Reading the interface of a minibinder for a Rhodobacterales response regulator

The target is a response regulator receiver domain protein from Rhodobacterales, and the sequence here may be just one domain of it.

Target sequence: MRILYLEDEAIIAMETVETLRDMGFEQIDMAYSLPAAEKFVAEALPDIALLDVNLSHGRTSFELGSRLLGEGVPVVFATGYASSSLPADPRATVIEKPVTPAALERALNSAACASEG

The binder is a helical miniprotein of 92 residues, starting from: SLRRLLRAERRARVAIEFVGFLIDLYLSGRFFDYFFDPAEVAEGADEGESEEADARRKADEKFFRILQQALAYAARLVREAREERRRYRRQQ

Structure prediction before any mutation:
Amino acid sequence: MRILYLEDEAIIAMETVETLRDMGFEQIDMAYSLPAAEKFVAEALPDIALLDVNLSHGRTSFELGSRLLGEGVPVVFATGYASSSLPADPRATVIEKPVTPAALERALNSAACASEG
Amino acid sequence: SLRRLLRAERRARVAIEFVGFLIDLYLSGRFFDYFFDPAEVAEGADEGESEEADARRKADEKFFRILQQALAYAARLVREAREERRRYRRQQ
Repeated sequence: MRILYLEDEAIIAMETVETLRDMGFEQIDMAYSLPAAEKFVAEALPDIALLDVNLSHGRTSFELGSRLLGEGVPVVFATGYASSSLPADPRATVIEKPVTPAALERALNSAACASEG
Repeated sequence: SLRRLLRAERRARVAIEFVGFLIDLYLSGRFFDYFFDPAEVAEGADEGESEEADARRKADEKFFRILQQALAYAARLVREAREERRRYRRQQ
């Protein structure tokens, strides 16, 4: 299973990648910027995506997430405590940062199940 | 406890490996592929500098900033693992 992970905070990304590996993901497309994530998607659709919502310079991952959802790719958005100010897309799963391993596993499983049905 | 010690040492080891990963990306010319962000490229490059040269300079600055952060984080984790090792020894 291939997961796209988008996070522009390098240290946070490093810790999360280790959590994903512990969950059994061996194909992790780690994108440290939005253009890197879009490049991965252009090469091949991921099976699932974990997208940090708030990126540097006020940009968000919403457009990318919406496109992936439209392609049938399950999406988990990770956001700060103000999650109520963020996406209205009912197809997406949203989790609050800081992300615990248990919460991440539940969110990824929930997103994968929703996309099947 | 032994579990706490092993976790602290694993985290330190992973952080050191991440530093090595960053260095390998930079030396192989692949850092830009992973960390490029057009929002960081100024439209007004420094006098006499093309937009491409400006992007490369900013990518280099970003690499060294991230490397410094990763090194500081790894050093902190190594220090914490050493402290956990001392605590474990005192409990034996």

The site includes a target helix that presents nonpolar Ala10, Ile11 and Met14 beside acidic Glu15, Glu18 and Asp22. It continues across Tyr32, Ser33 and Pro35 to a polar patch of Ser56, His57 and Arg59. All structures and effects on binding described here are computed, not measured. Each candidate is made from the current lead, the best design so far, which at first is the starting design.

Does the F21W candidate show enhanced predicted affinity over the current lead?

Prediction: No, comparable. Phe21, on the binder's first helix, only grazes the target's Tyr32. The larger tryptophan reaches far enough to rest against that ring, but the closer contact brings no clear advantage, and the lead stays as it is.

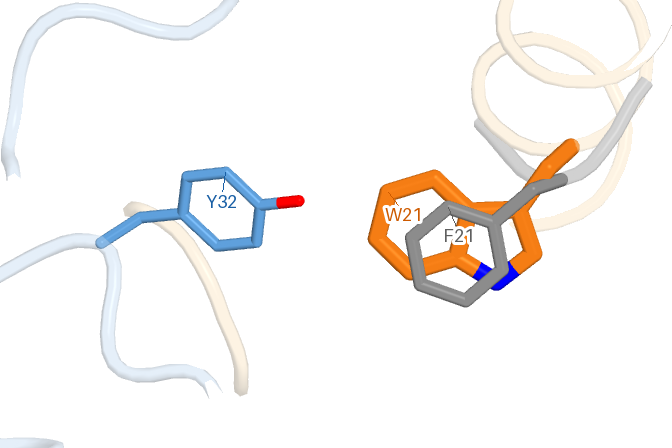
F21W beside target Tyr32, with the old side chain gray, the new one orange and the target blue. In every panel, a dashed line is a polar contact in that particular model; the text counts only contacts that most of the models share.

Can I order F21W/Y34E without expecting to lose binding?

Prediction: Yes, binding should improve. Trp21 again meets the target's Tyr32. On the binder's second helix, Tyr34 lies against Tyr32 and shares a backbone hydrogen bond with it, whereas Glu34 makes a backbone hydrogen bond to target Ser33. Binder Arg7 gains a salt bridge to target Asp22, while binder Val14, Ala15 and Phe36 lose contacts. Since F21W alone is neutral, Y34E appears to make the difference, at least alongside Trp21. Both changes carry forward.

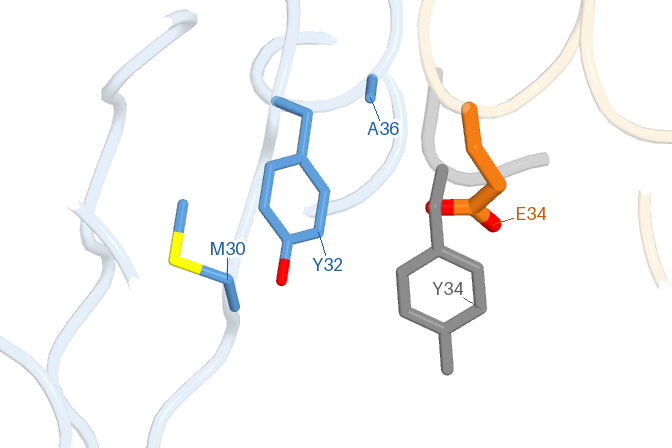
Y34E with target Met30, Tyr32 and Ala36.

Is F35W expected to help, hurt or be neutral?

Prediction: It hurts badly. Phe35, on the binder's second helix, sits against the target's Tyr32. With tryptophan there, the binder can no longer be placed reliably on the target. The double ring may be too bulky for this spot.

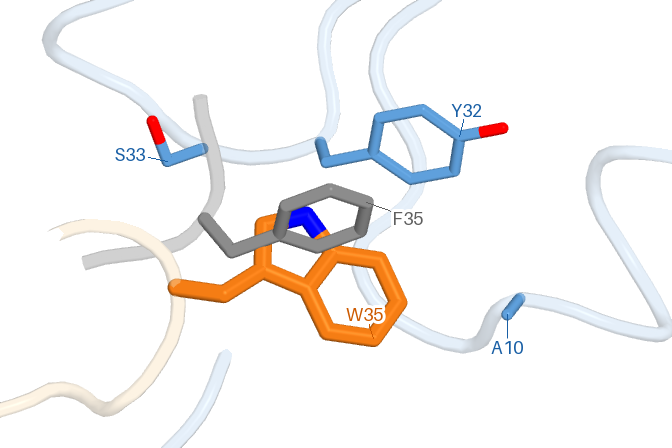
F35W with target Ala10, Tyr32 and Ser33.

How does predicted affinity respond to A70I?

Prediction: It holds steady. Ala70, on the binder's third helix, hardly reaches the target's Ile11. Isoleucine nestles against target Ala10, Ile11 and Met14, and binder Val14 regains contact with target Glu18. Added nonpolar contact is evidently no guarantee of a gain, and the change is dropped.

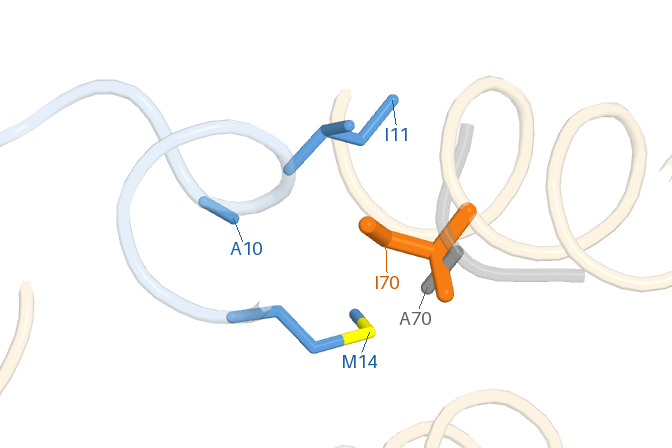
A70I with target Ala10, Ile11 and Met14.

Does F18M show enhanced predicted affinity over the current lead?

Prediction: No, greatly diminished. From the binder's first helix, Phe18 spans the target's Ala10, Met14 and Tyr32, linking the helix and loop portions of the site. Methionine yields no trustworthy bound arrangement. It is also nonpolar, so the ring's flat, rigid shape is probably what matters.

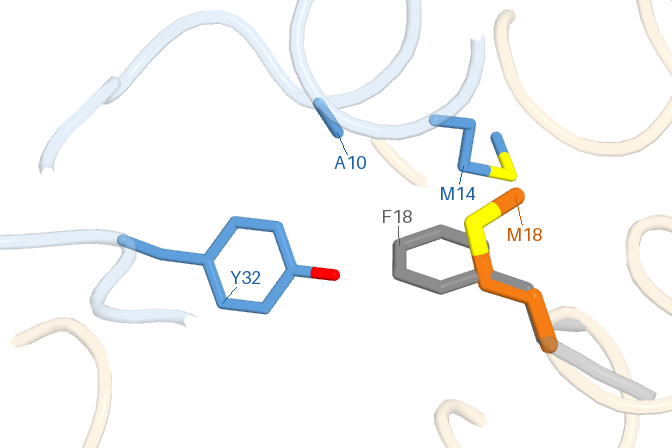
F18M laid onto the earlier design's pose, with target Ala10, Met14 and Tyr32.

Can I order Y73L/Y88Q without a predicted loss of binding?

Prediction: No, binding likely drops. Tyr73, on the binder's third helix, covers target Ile11, Met14 and Glu15 and hydrogen bonds to Glu15. Leucine, shorter and without a hydroxyl, keeps only Met14. Binder Val14 gains contacts, but the salt bridge from binder Arg7 and the hydrogen bond from Glu34 disappear. Binder position 88 has no lasting contact in either form, so Y73L is the likelier cause, though it is not isolated.

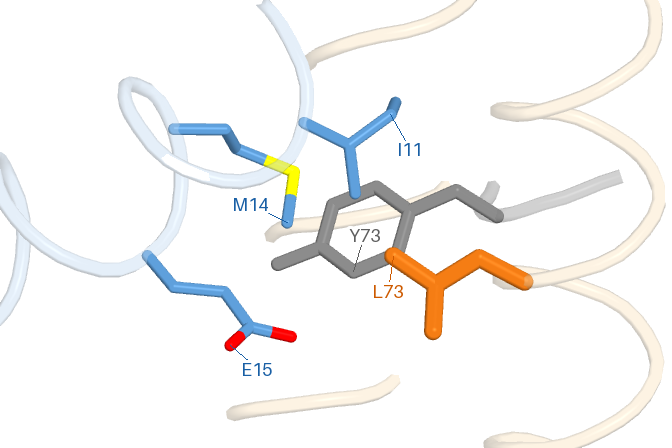
Y73L with target Ile11, Met14 and Glu15.

How would you rate F35I: helpful, harmful or neutral?

Prediction: Very harmful. Isoleucine keeps binder position 35 nonpolar but removes the ring that meets target Tyr32, and no dependable complex emerges. A branched aliphatic side chain seems a poor substitute for an aromatic face.

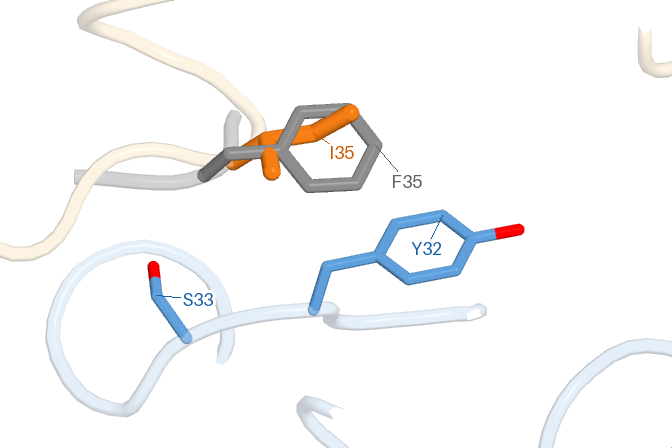
F35I with target Tyr32 and Ser33.

What happens to predicted affinity with F35E?

Prediction: It falls sharply. A charged group replaces the binder's ring beside target Tyr32, and the binder's placement again becomes uncertain. Taken with tryptophan and isoleucine, this suggests that the position needs both the size and the aromatic character of phenylalanine.

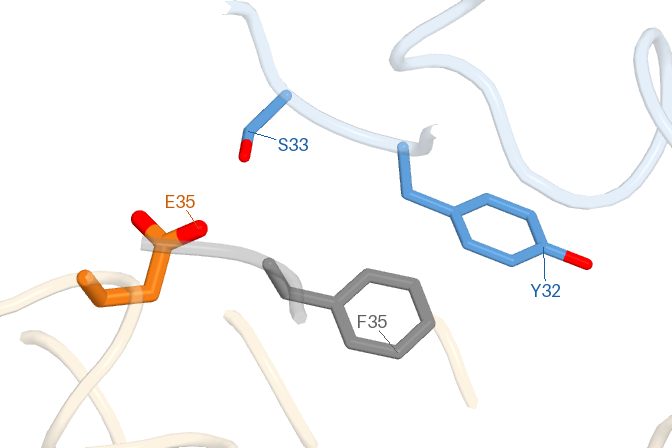
F35E laid onto the earlier design's pose, with target Tyr32 and Ser33.

Is A39S predicted to bind more tightly than the current lead?

Prediction: No, less tightly. Ala39, in the binder's loop, leans on the target's Arg59, while serine only brushes His57 and Arg59. A plain methyl group may sit more comfortably along the arginine than a hydroxyl that needs a partner.

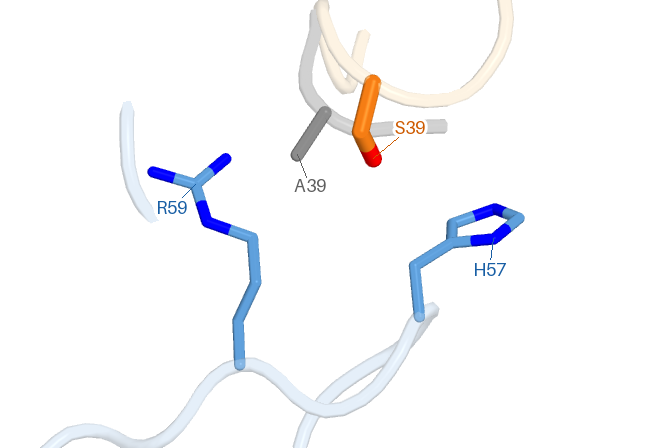
A39S with target His57 and Arg59.

Can I order V14A and expect to keep binding?

Prediction: Yes, binding should improve. At this position on the binder's first helix, valine and alanine both make only glancing contact with target Glu18 and Arg21. The difference appears a turn away, where binder Arg10 gains a hydrogen bond to the backbone of target Glu18. Alanine is smaller and favors helices, which may let this stretch settle better. V14A joins the lead.

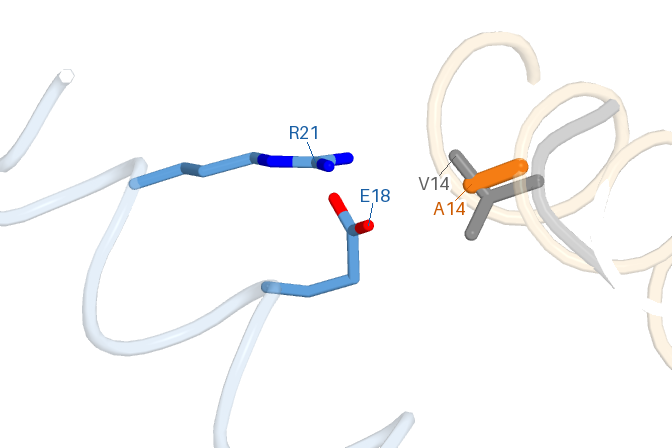
V14A with target Glu18 and Arg21.

Would A14L help, hurt or make no difference?

Prediction: It hurts. Leucine merely skims target Met14, Glu18 and Arg21. Binder Arg10 loses its new hydrogen bond, and binder Gln69 loses contact with target Ile11. Leucine also favors helices, so small size is the more plausible reason that alanine outperforms both it and valine.

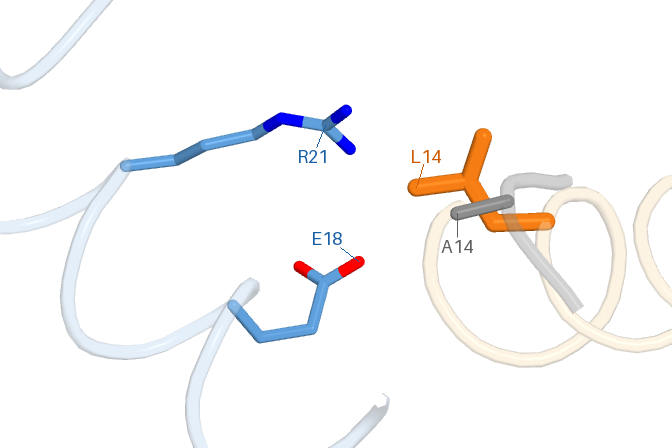
A14L with target Glu18 and Arg21.

What does F36M do to predicted affinity?

Prediction: Predicted affinity rises. In the binder's loop, phenylalanine and methionine alike sit at the fringe of target Ser33 and Pro35, so the contacts do not explain the gain. This candidate becomes the current lead.

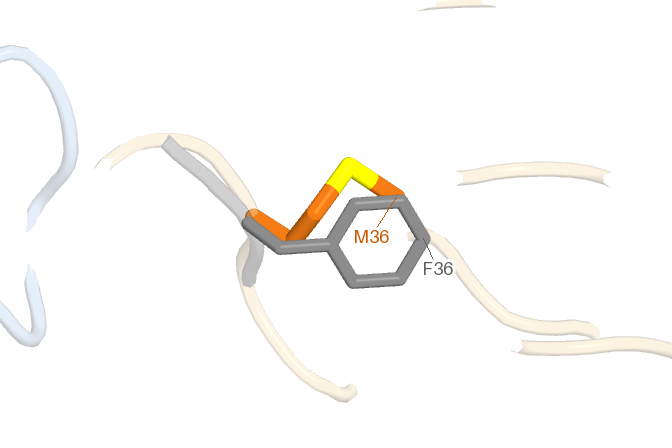
F36M, with no target residue near enough to draw.

Does I66V show enhanced predicted affinity over the current lead?

Prediction: No, comparable. On the binder's third helix, either branched side chain makes only faint contact with target Ala10. Binder Ala39 slips off target Arg59 without evident cost. The lead keeps Ile66.

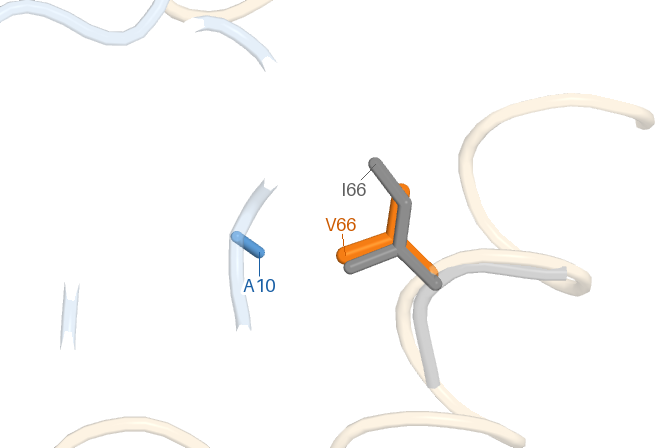
I66V with target Ala10.

Can I order R10P/W21A without expecting weaker binding?

Prediction: No, binding likely drops steeply. Binder Arg10 forms salt bridges with target Glu18 and Asp22 and a hydrogen bond to the Glu18 backbone. Proline offers none of these and tends to distort helices, while binder Ala21 gives up the contact with target Tyr32. Nearby, binder Arg7 leaves target Asp22, and binder Arg11 shifts its salt bridge from Glu15 to Asp22. Either change, or both, could be responsible.

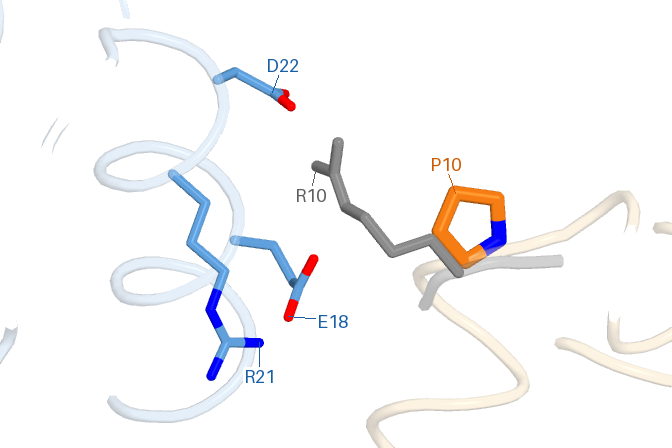
R10P with target Glu18, Arg21 and Asp22.

Is E34H/R76H likely to be helpful, harmful or neutral?

Prediction: Neutral. Binder His34 keeps the backbone hydrogen bond to target Ser33, which suggests that glutamate's charge is not essential. On the binder's third helix, R76H gives up only a marginal contact with target Glu15. Neither change is kept.

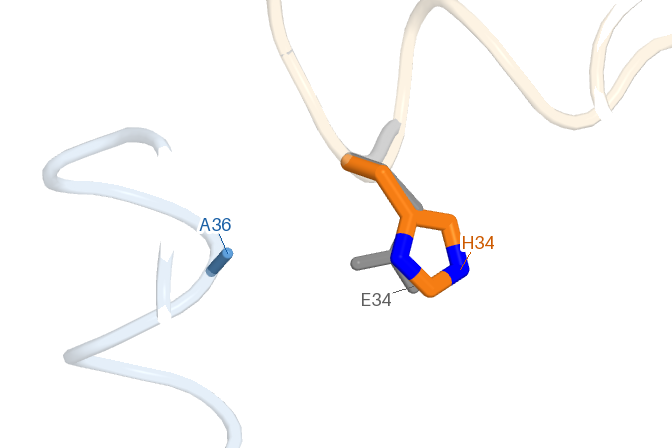
E34H with target Ala36.

Where does predicted affinity go with E40D/G44D?

Prediction: It stays level. In the binder's loop, Glu40 rests on target Ser56 and His57. The shorter Asp40 hydrogen bonds to both and forms a salt bridge with target Arg59, while binder Asp44 just reaches His57. However, binder Asp37 and Ala39 lose their contacts with Arg59, so gains and losses may cancel. The lead is unchanged.

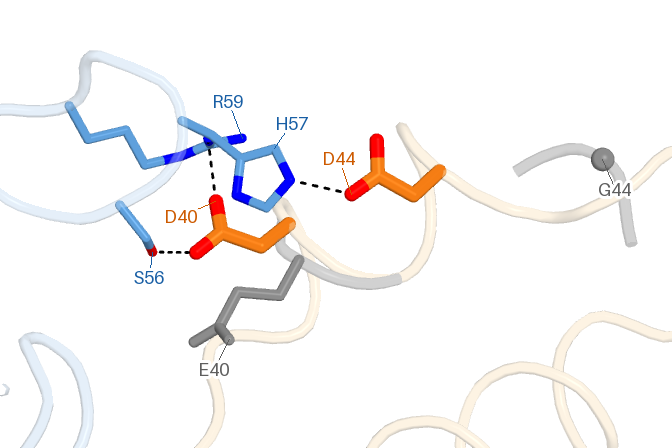
E40D/G44D with target Ser56, His57 and Arg59.

Does E40D alone enhance predicted affinity over the current lead?

Prediction: No, it is comparable. Binder Asp40 hydrogen bonds to target Ser56, lies against His57 and pairs with Arg59. This time binder Asp37 keeps its salt bridge, though Ala39 still loses its contact. The new polar bonds may do little more than replace bonds to water, and Glu40 stays.

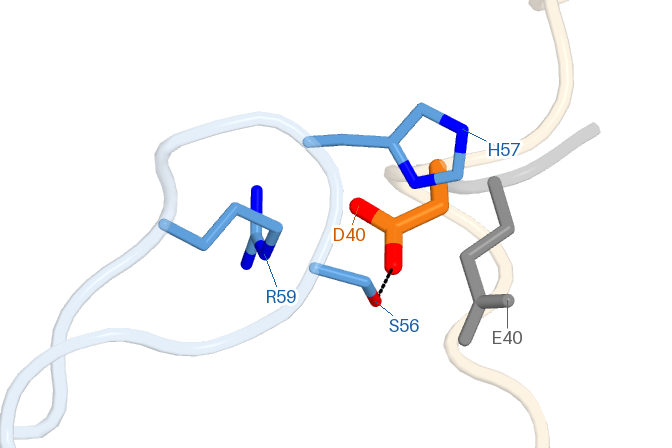
E40D with target Ser56, His57 and Arg59.

Can I order G20P without a predicted cost to binding?

Prediction: Yes, binding should hold steady. Neither residue at position 20 of the binder's first helix keeps contact with the target, yet the interface shifts. Target Glu15 loses its salt bridge to binder Arg11 and its hydrogen bond to Tyr73, pairing with binder Arg76 instead, and binder Phe18 leaves target Ala10. The new pairing may compensate. The proline is not carried forward.

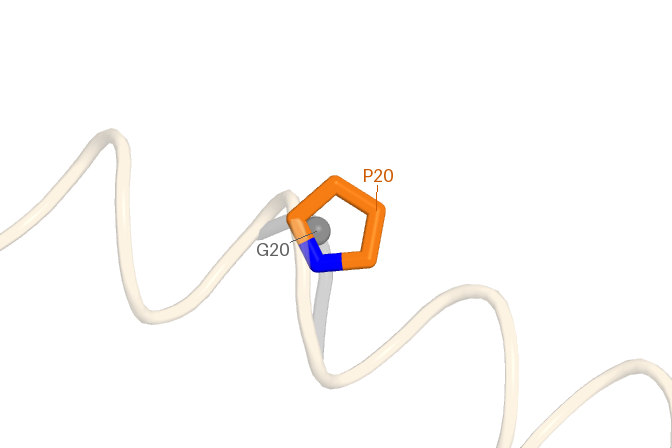
G20P, with no target residue near enough to draw.

Should A39D/Y73L help, hurt or be neutral?

Prediction: It hurts severely. Binder Asp39 forms a salt bridge with target Arg59, but Leu73 holds only target Ile11 and Met14, losing Glu15. Binder Arg10 also loses its hydrogen bond to the target backbone, and Phe18 parts from target Ala10. Both candidates containing Y73L fare poorly, which casts suspicion on it, but serine is also unfavorable at position 39, so A39D may share the blame.

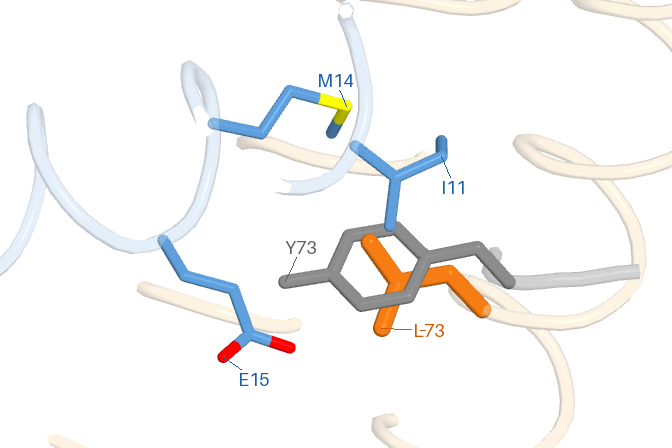
Y73L with target Ile11, Met14 and Glu15.

The best design overall carries V14A/F21W/Y34E/F36M. It ranks far above the starting design, and its interface is predicted with confidence.

Final sequence: SLRRLLRAERRARAAIEFVGWLIDLYLSGRFFDEFMDPAEVAEGADEGESEEADARRKADEKFFRILQQALAYAARLVREAREERRRYRRQQ

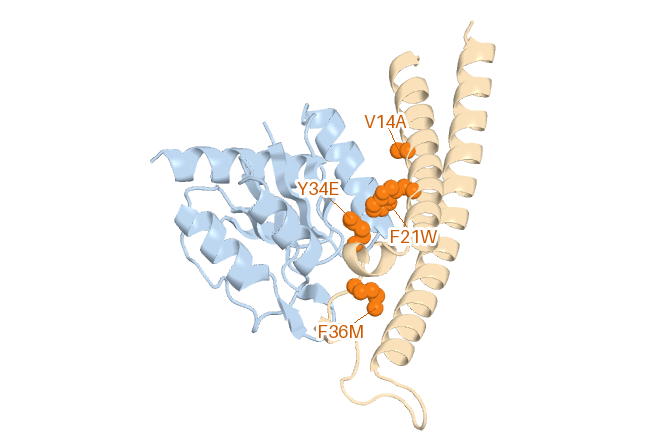
The whole final complex, with the target pale blue, the binder pale orange and the side chains that differ from the start as orange spheres.

The predictions favor a binder with aromatic side chains at the center of the site. Binder Phe18 spans target Ala10, Met14 and Tyr32, and binder Phe35 also meets Tyr32; every replacement tried for either is very costly. Binder Trp21 adds another ring beside Tyr32, and Tyr73 combines cover for target Ile11 and Met14 with a hydrogen bond to Glu15, although the case for these two rests on paired changes.

Around that center, the favored design matches charges. Binder Arg7, Arg10 and Arg11 face target Glu15, Glu18 and Asp22, while binder Asp37 pairs with target Arg59. Alanine is preferred at binder positions 14 and 39. Position 34 does well with glutamate, and apparently histidine, each with a backbone hydrogen bond to target Ser33. Position 40 accepts either acidic residue, and methionine is favored over phenylalanine at 36 for no visible reason.

The predictions argue against bulk at binder position 14 and serine at 39, and, less certainly, against aspartate at 39, leucine at 73, and proline at 10 with alanine at 21. They also caution against judging a change by added contacts alone, since Ile70 and Asp40 each make new ones without raising predicted affinity.